The starting design is a 79-residue helical minibinder set against peptide-methionine (S)-S-oxide reductase from Bacteroidota, an enzyme that repairs oxidized methionine.

The target sequence is: MTKKIGFGGGCHWCTEAYFQSLKGVEKVEQGWISAVTPNEAFSEAVIVHYNEHVIALDILISIHLHTHASTKNHSFREKYRSAVYIFDSTIEATKDIIAAQQKDFKELIITQVLPFKAFKKNSEKQQNYFKKHKEGHFCQKYISPKLQWIEKEYLNYFKPIK

The starting binder sequence is: NDDFDFEGLSDDEFARRFAQQAARQLAENGFQDAARQIRRLVSDPKFTQSSYFELLRKLEERGDEKFLDLLASLDRPFQ

A model of the two together, with the target as the first chain:
Amino acid sequence: MTKKIGFGGGCHWCTEAYFQSLKGVEKVEQGWISAVTPNEAFSEAVIVHYNEHVIALDILISIHLHTHASTKNHSFREKYRSAVYIFDSTIEATKDIIAAQQKDFKELIITQVLPFKAFKKNSEKQQNYFKKHKEGHFCQKYISPKLQWIEKEYLNYFKPIK
Amino acid sequence: NDDFDFEGLSDDEFARRFAQQAARQLAENGFQDAARQIRRLVSDPKFTQSSYFELLRKLEERGDEKFLDLLASLDRPFQ
Repeated sequence: MTKKIGFGGGCHWCTEAYFQSLKGVEKVEQGWISAVTPNEAFSEAVIVHYNEHVIALDILISIHLHTHASTKNHSFREKYRSAVYIFDSTIEATKDIIAAQQKDFKELIITQVLPFKAFKKNSEKQQNYFKKHKEGHFCQKYISPKLQWIEKEYLNYFKPIK
Repeated sequence: NDDFDFEGLSDDEFARRFAQQAARQLAENGFQDAARQIRRLVSDPKFTQSSYFELLRKLEERGDEKFLDLLASLDRPFQ
């Protein structure tokens, strides 16, 4: 019933909040992911636990691609690797989902599909960052506008972070 | 990294210049110990992008909300 998928590409506080705002997402673990060679360096990410009968993977991937700079290959991509991390042998299906999203983007999507290797969970101080600090500068300037976009574009899936 | 090499710099040299700017912002906001540690790292001829990320991770373990907010804000162009 519950599936797991990893997402990286932007700040893991932001990514955590985006997925916590979705019906069908049961748990979000915030931290750092290592993938199989050559992507072993730990990079900011979340692990999303979701009910596939409530929210499908293509919706999760679409939200991820629209909420980080998924077409930009910049100098800090080691810290912010643009990726979907899989826990099984669904690489080709996941790549097909990303390819189907290309029509929404003027530039080539650079987001990779990578087999998961290891995860370092952040301390409790950092978990649920938006929930704890939503009135702070970072959350108001950078997270809240993306949550508003998600609410608008995915209204049927949106749930406010309490 | 052609899309984000502002002056054609290697990842390590880009990170060195970024870290210099980060240290100035940290000092300006009262985080003098963190700024000093970053400046020391930047001056090391063995500086790498990875060494900078490792130092930041250590600093973040001890940082309060204001410190963490500032560091995350500095990385905004890479979101």

Binder helices 3 and 4 supply most of the interface, helped by helix 1 and the C-terminal loop. The binder's F14, F18, F53 and F78 gather around target F76. Along helix 4, L68, D69 and A72 cover target W13 and F138, while D75 forms a salt bridge with target K79 and a hydrogen bond with target Y80. All structures here are models, and every effect on binding is a computed judgment of the interface, not a measurement. Each variant is built on the parent sequence, meaning the best design up to that point.

The first variant combines R57L in helix 3 with D69W in helix 4, and predicted affinity decreases sharply. In the parent, R57 lies against target W32, near the like charge of target K120, and D69 hydrogen-bonds to the backbone of target F138. The variant has no reliable bound arrangement, so neither mutation can be singled out.

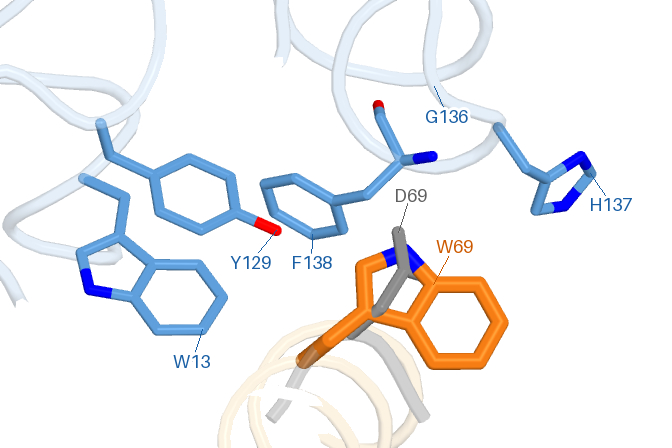
D69W near target W13, H137 and F138, with the old side chain in gray, the new one in orange and target residues in blue. Dashes in these pictures mark polar contacts in a single prediction; the text goes by what most predictions agree on, which may be fewer bonds.

With F53I, E60W and R76W, the design underperforms badly in silico. Originally F53 rests on target F76 and K79, E60 only grazes the target, and R76 leans on target Y142. Two added tryptophans may be hard to accommodate, but the binder's placement is too uncertain to show this.

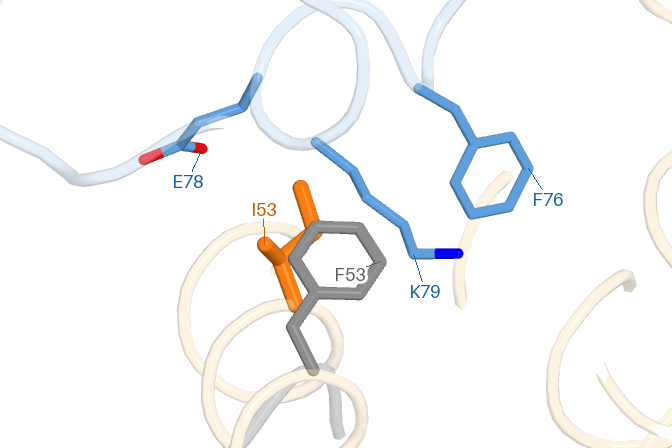
F53I beside target F76, E78 and K79.

Predicted affinity decreases when F53L, E65P and S73R are made together. L53 keeps the phenylalanine's partners and adds target E78, while R73 remains peripheral. P65 gives up the glutamate's hydrogen bond to target H133, and nearby binder D69 loses its hold on target F138. Proline may disturb the seating of helix 4, although it is not tested alone.

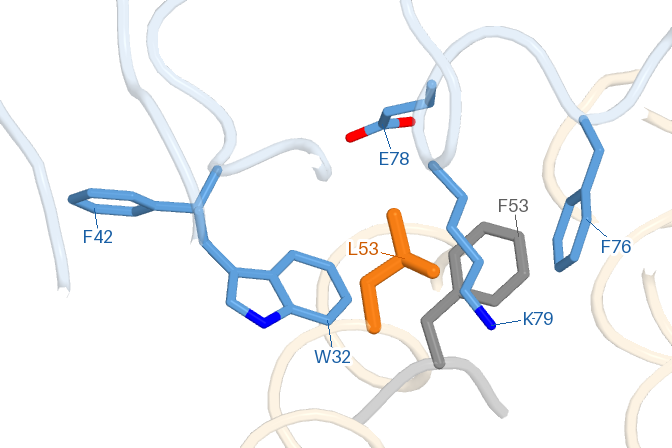
F53L among target W32, F76, E78 and K79.

The pair R62E and E65D leaves predicted affinity about the same. The shorter D65 still hydrogen-bonds to target H133, and binder position 62 merely brushes target K125 with either charge. The starting design remains the parent.

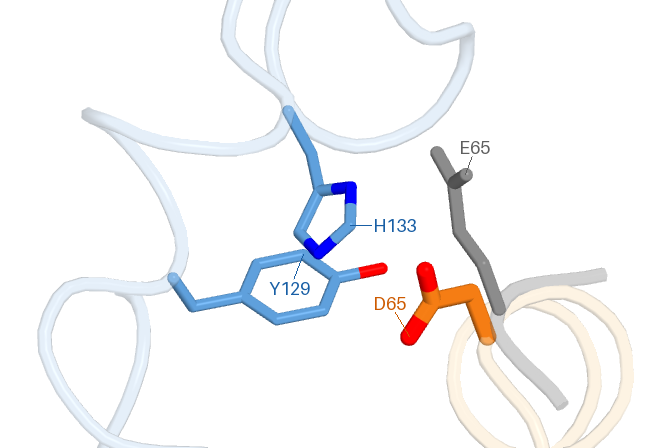
E65D next to target Y129 and H133.

A variant carrying F53I and R62E, both in helix 3, outperforms the parent by a wide margin in silico. I53 leaves target F76 and sits against target W32, E78 and K79. Binder Q49 and Y52 now meet target F76, as F14 loses it, and binder L56 reaches target K79. Because E62 still makes little contact and was part of a neutral pair, isoleucine is the likelier cause, perhaps because its compact, branched shape lets the helix settle more closely. Both mutations enter the parent sequence.

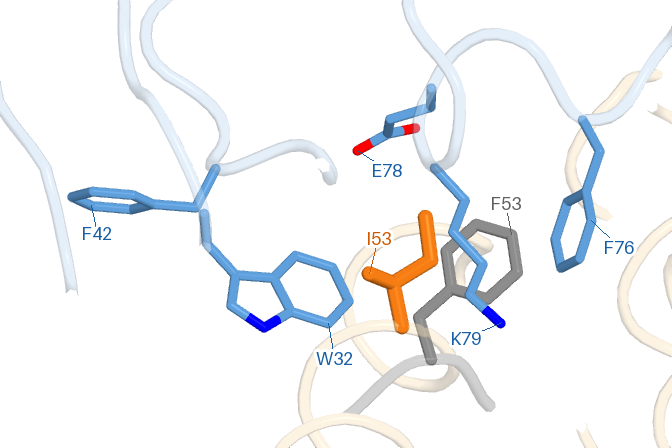
F53I with target W32, F42, F76, E78 and K79.

On this parent, E61D, L68M and Q79H bring a large decrease in predicted affinity. The parent's terminal Q79 nestles against target G10 and C11, hydrogen-bonds to the backbone of C11, and pairs its own backbone with that of target A69. H79 loses both bonds and lies against target C11, Y80 and F138. D61 bonds to target S123, and M68 touches target Q126 as well as W13, but these additions do not rescue the variant.

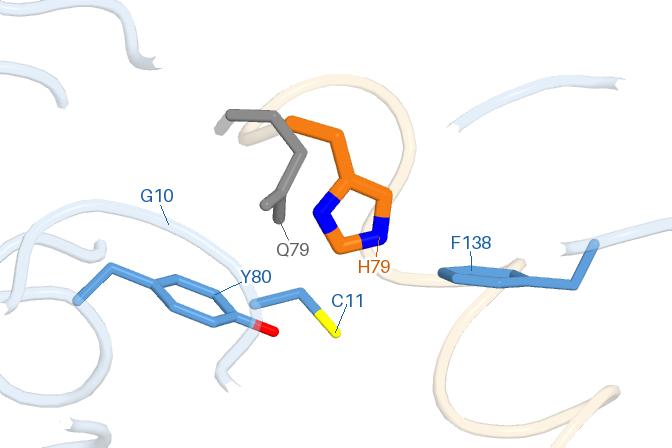
Q79H near target G10, C11, Y80 and F138.

Taking only L68M and Q79H, the next variant also underperforms severely in silico, so the loss does not require E61D. Here H79 keeps the backbone pairing with target A69 but lacks the bond to target C11. M68 touches target W13 and Y129. A flexible methionine may fill this aromatic site less well than leucine, though either mutation could be responsible.

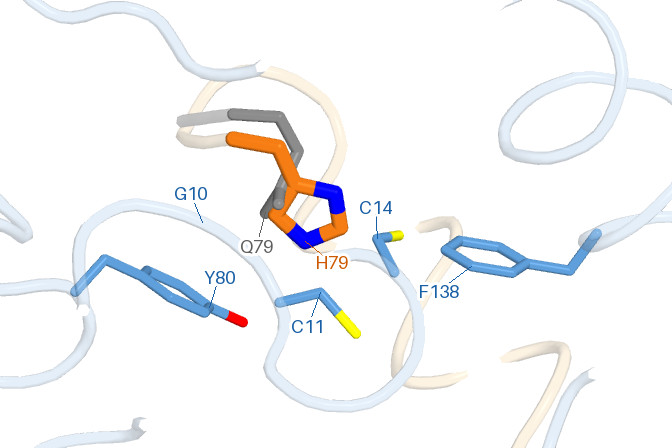
Q79H with target G10, C11, C14 and Y80.

Combining N29H, D75W and Q79H decreases predicted affinity. Binder position 29, in helix 1, has no lasting contact with the target in either form. W75 stays against target F76, K79 and Y80 but forfeits the aspartate's salt bridge and hydrogen bond, and H79 again lacks the bond to target C11.

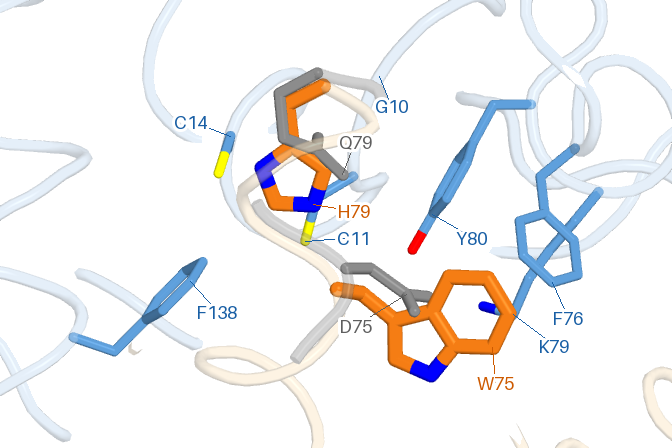
Q79H and D75W among target C11, F76, K79, Y80 and F138.

D75W and Q79H, without the helix 1 mutation, likewise underperform in silico. Both residues make the same contacts as in the preceding variant, which suggests that N29H matters little. The comparison cannot divide the loss between the tryptophan and the histidine.

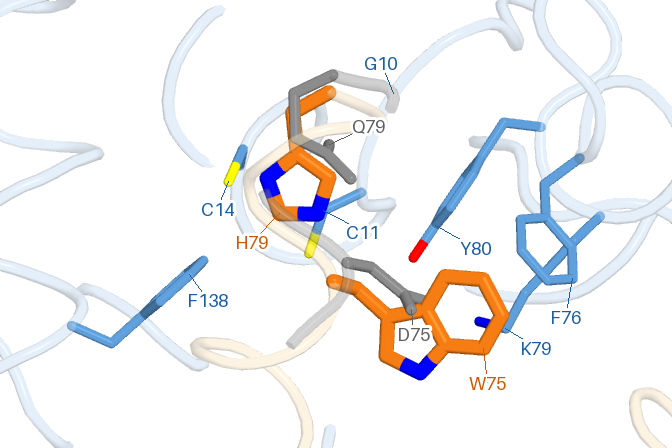
Q79H and D75W beside target G10, C11, F76, K79 and Y80.

Three helix 4 mutations, A72G, D75W and R76S, together increase predicted affinity. G72 nearly withdraws from target W13 and F138, and S76 touches target Y142 without the arginine's hydrogen bond. W75 lies on target F76, K79 and Y80, while helix 1 gains contacts with target S75 and F76. The salt bridge at binder position 75 thus appears dispensable, plausibly because two aromatic rings and a lysine's hydrocarbon stem also suit a nonpolar partner. This casts suspicion on Q79H in the preceding pair. All three mutations are carried forward.

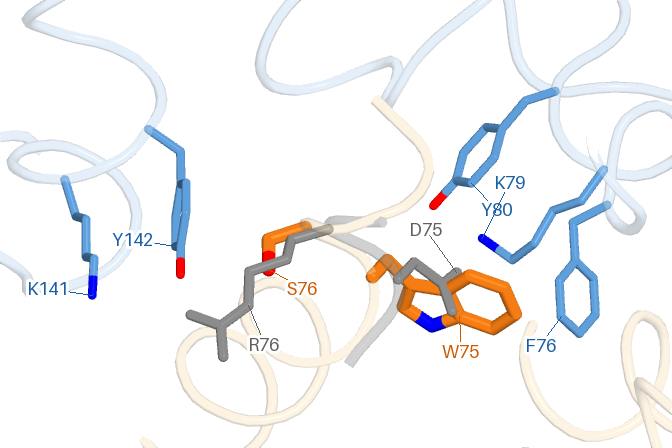
D75W and R76S with target F76, K79, Y80 and Y142.

Against the updated parent, E61D with Q79H underperforms in silico. E61 hydrogen-bonds to target S123 and Q126, and of these the shorter D61 keeps only Q126. H79 loses the glutamine's bonds to the backbones of target C11 and A69. Each mutation removes polar contacts, so each may contribute.

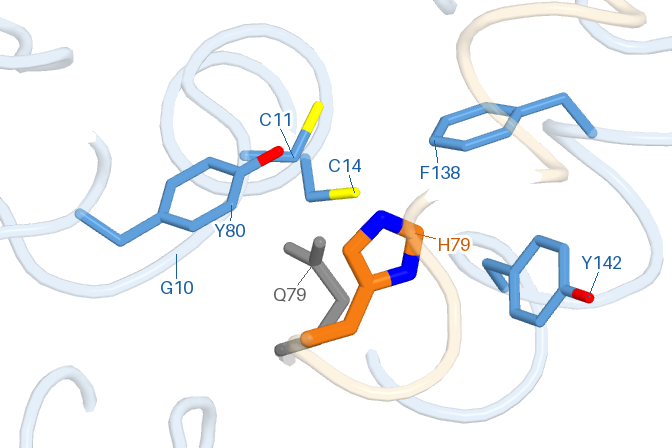
Q79H near target C11, Y80, F138 and Y142.

Predicted affinity increases with E60Q, W75F and Q79M. In the parent, E60 sits close to another negative charge, target E44. The neutral Q60 removes that pairing, hydrogen-bonds to target H12 and Q126, and rests on target W13. F75 keeps the tryptophan's partners with a smaller ring, and M79 exchanges hydrogen bonds for nonpolar contact with target C11, F138 and Y142. Binder Y52 and L56 also return to the interface. Relief of repulsion is an attractive explanation, but the three effects are not separated, and the parent sequence takes on all three mutations.

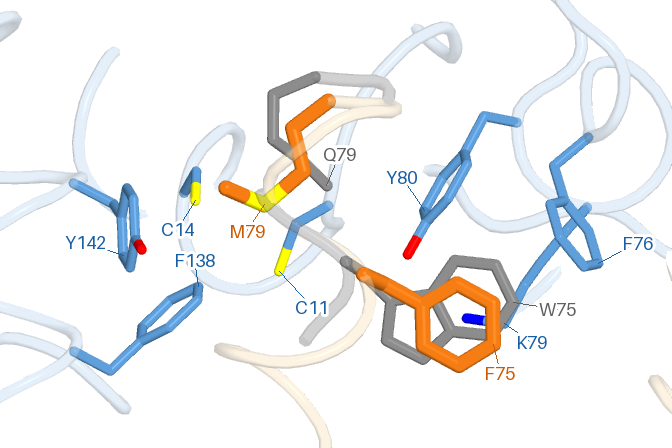
Q79M and W75F among target C11, F76, K79, Y80, F138 and Y142.

The variant with Q49F, R57D and E65Y underperforms greatly in silico. F49 loses the glutamine's hydrogen bond to the backbone of target S75, and neighboring binder S50 loses its bond to target E78. Y65 lies against target Y129 and H133 but no longer bonds to the histidine. D57 stays on target W32 and ends the like-charge pairing with target K120, so any electrostatic benefit seems outweighed, perhaps by the missing hydrogen bonds.

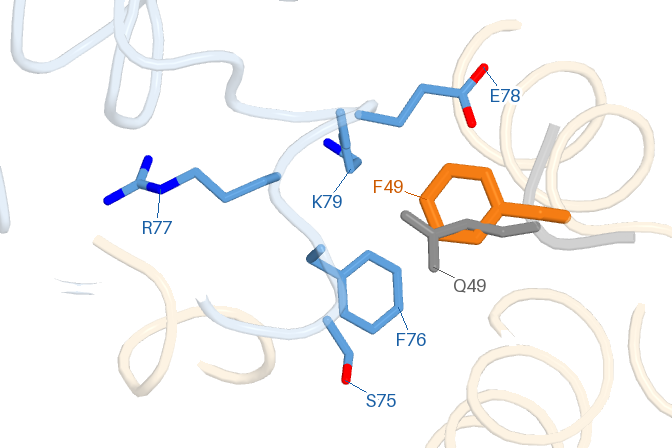
Q49F beside target S75, F76 and E78.

Introducing I53Y and E65G decreases predicted affinity steeply. Y53 gives up target W32 for F76, recreating the contacts of the original phenylalanine, and binder Q49 and Y52 come away from target F76. This fits the idea that a ring at position 53 hinders the seating of helix 3. However, G65 also loses the bond to target H133 and may weaken helix 4.

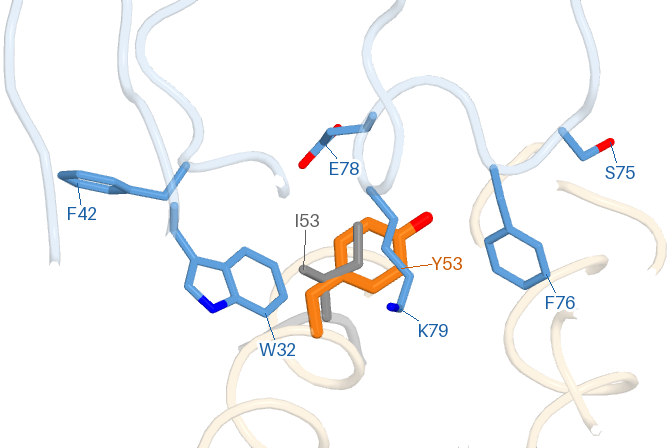
I53Y among target W32, F76, E78 and K79.

With L68M and F75W, predicted affinity again shows a large decrease. The contacts explain little: M68 still meets target W13 and Y129, W75 still meets target F76, K79 and Y80, and only binder Y52 loses its contact. Tryptophan at position 75 served in an earlier parent, whereas every variant containing L68M fares much worse than its parent. That pattern points toward the methionine without isolating it.

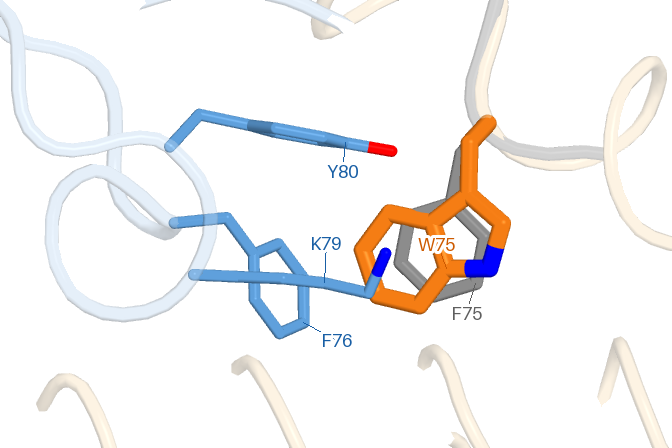
F75W against target F76, K79 and Y80.

A set of tyrosine mutations, D11Y, S50Y and F78Y, performs about level with the parent in silico. Y11 stays on target S75, and Y78 retains the contacts with target H74, F76 and Y80. Y50 preserves a hydrogen bond to target E78 and adds contact with target A41, while binder Q49 loses its hold on target S75 and F76. Gains and losses may cancel, and the mutations are not kept.

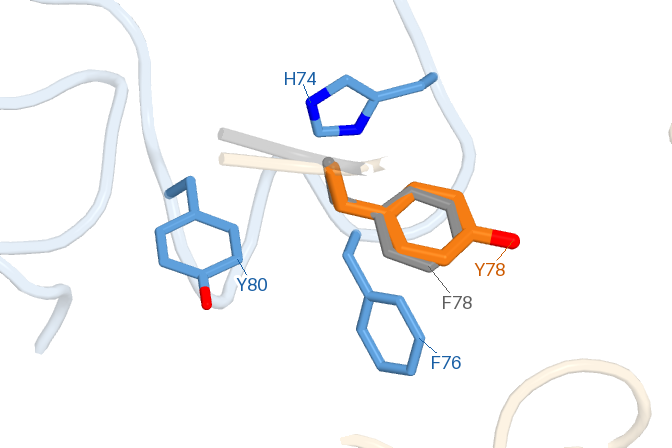
F78Y next to target H74, F76 and Y80.

When Y52K, I53F and F75K are combined, the variant underperforms drastically in silico. In the parent, these positions cover target W32, F76, E78, K79 and Y80. No dependable complex emerges for the variant, so its contacts are unknown. The lysines plausibly remove aromatic cover from target F76 and bring positive charge near target K79, while F53 restores a ring where isoleucine seems preferred.

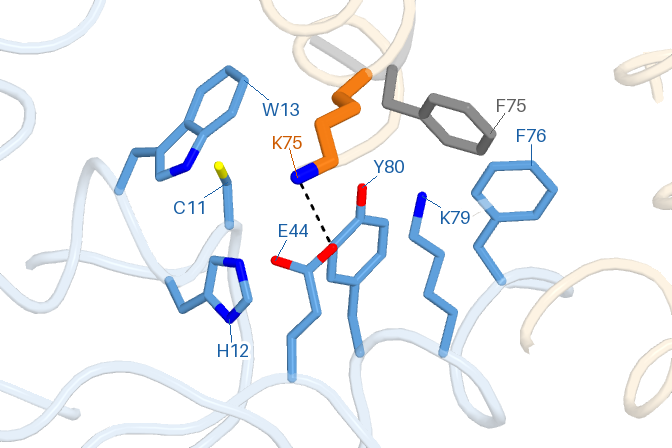
F75K with target W13, E44, F76, K79 and Y80.

Predicted affinity is essentially unchanged by D5E, Y52F and M79H. Binder position 5 makes no persistent target contact, and F52 rests on target F76 as the tyrosine does. H79 loses target Y142 but keeps target C11 and F138, adding a hydrogen bond to target Y80 and a backbone pairing with target A69. Histidine therefore seems tolerable here, despite its presence in earlier losses against parents with glutamine. The parent sequence stays as it is.

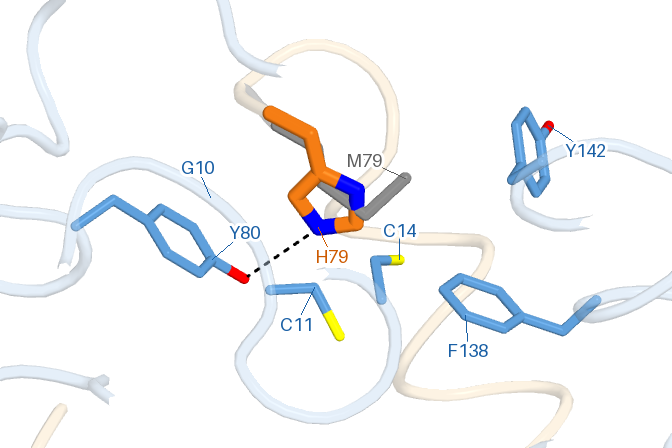
M79H near target C11, Y80, F138 and Y142.

The best design overall is the one produced by E60Q, W75F and Q79M. Relative to the start it carries F53I, E60Q, R62E, A72G, D75F, R76S and Q79M. It far outperforms the starting design in silico, and its interface is modelled with confidence.

Its sequence is: NDDFDFEGLSDDEFARRFAQQAARQLAENGFQDAARQIRRLVSDPKFTQSSYIELLRKLQEEGDEKFLDLLGSLFSPFM

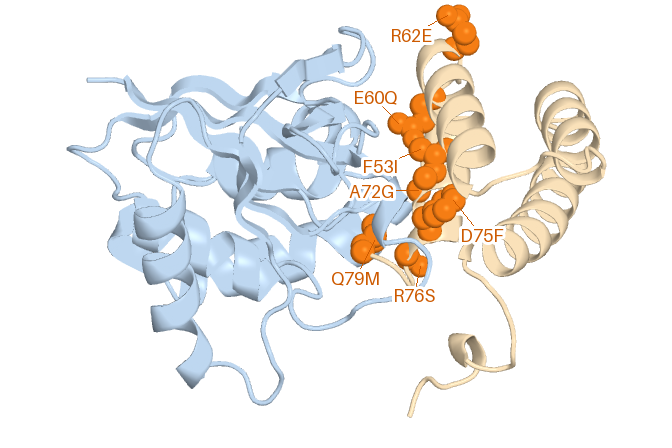
The whole final complex, with the target in pale blue, the binder in pale orange and side chains that differ from the start as orange spheres.

For this target, the predictions favor nonpolar cover of the aromatic residues, flanked by hydrogen bonds. Target F76 is surrounded by binder F14, F18, Y52, F75 and F78, the last two also covering target Y80, and either phenylalanine or tyrosine appears acceptable at binder positions 52 and 78. The favored binder has a compact, branched isoleucine at 53 reaching target W32, leucine at 68 against target W13 and Y129, and methionine or, in the final background, histidine at 79 beside target C11 and F138. Small residues are accommodated at binder positions 72 and 76.

Among the binder's polar positions, the predictions favor a neutral amide at 60 near target E44, glutamate at 61 to reach target S123 and Q126, an acidic residue at 65 for target H133, and hydrogen-bonding side chains at 49 and 50 for target S75 and E78. They disfavor variants with an aromatic ring at 53, methionine at 68, lysines at 52 and 75, or a residue at 65 that loses its hydrogen bond. Because the mutations come in groups, each of these preferences is an inference from the pattern across variants.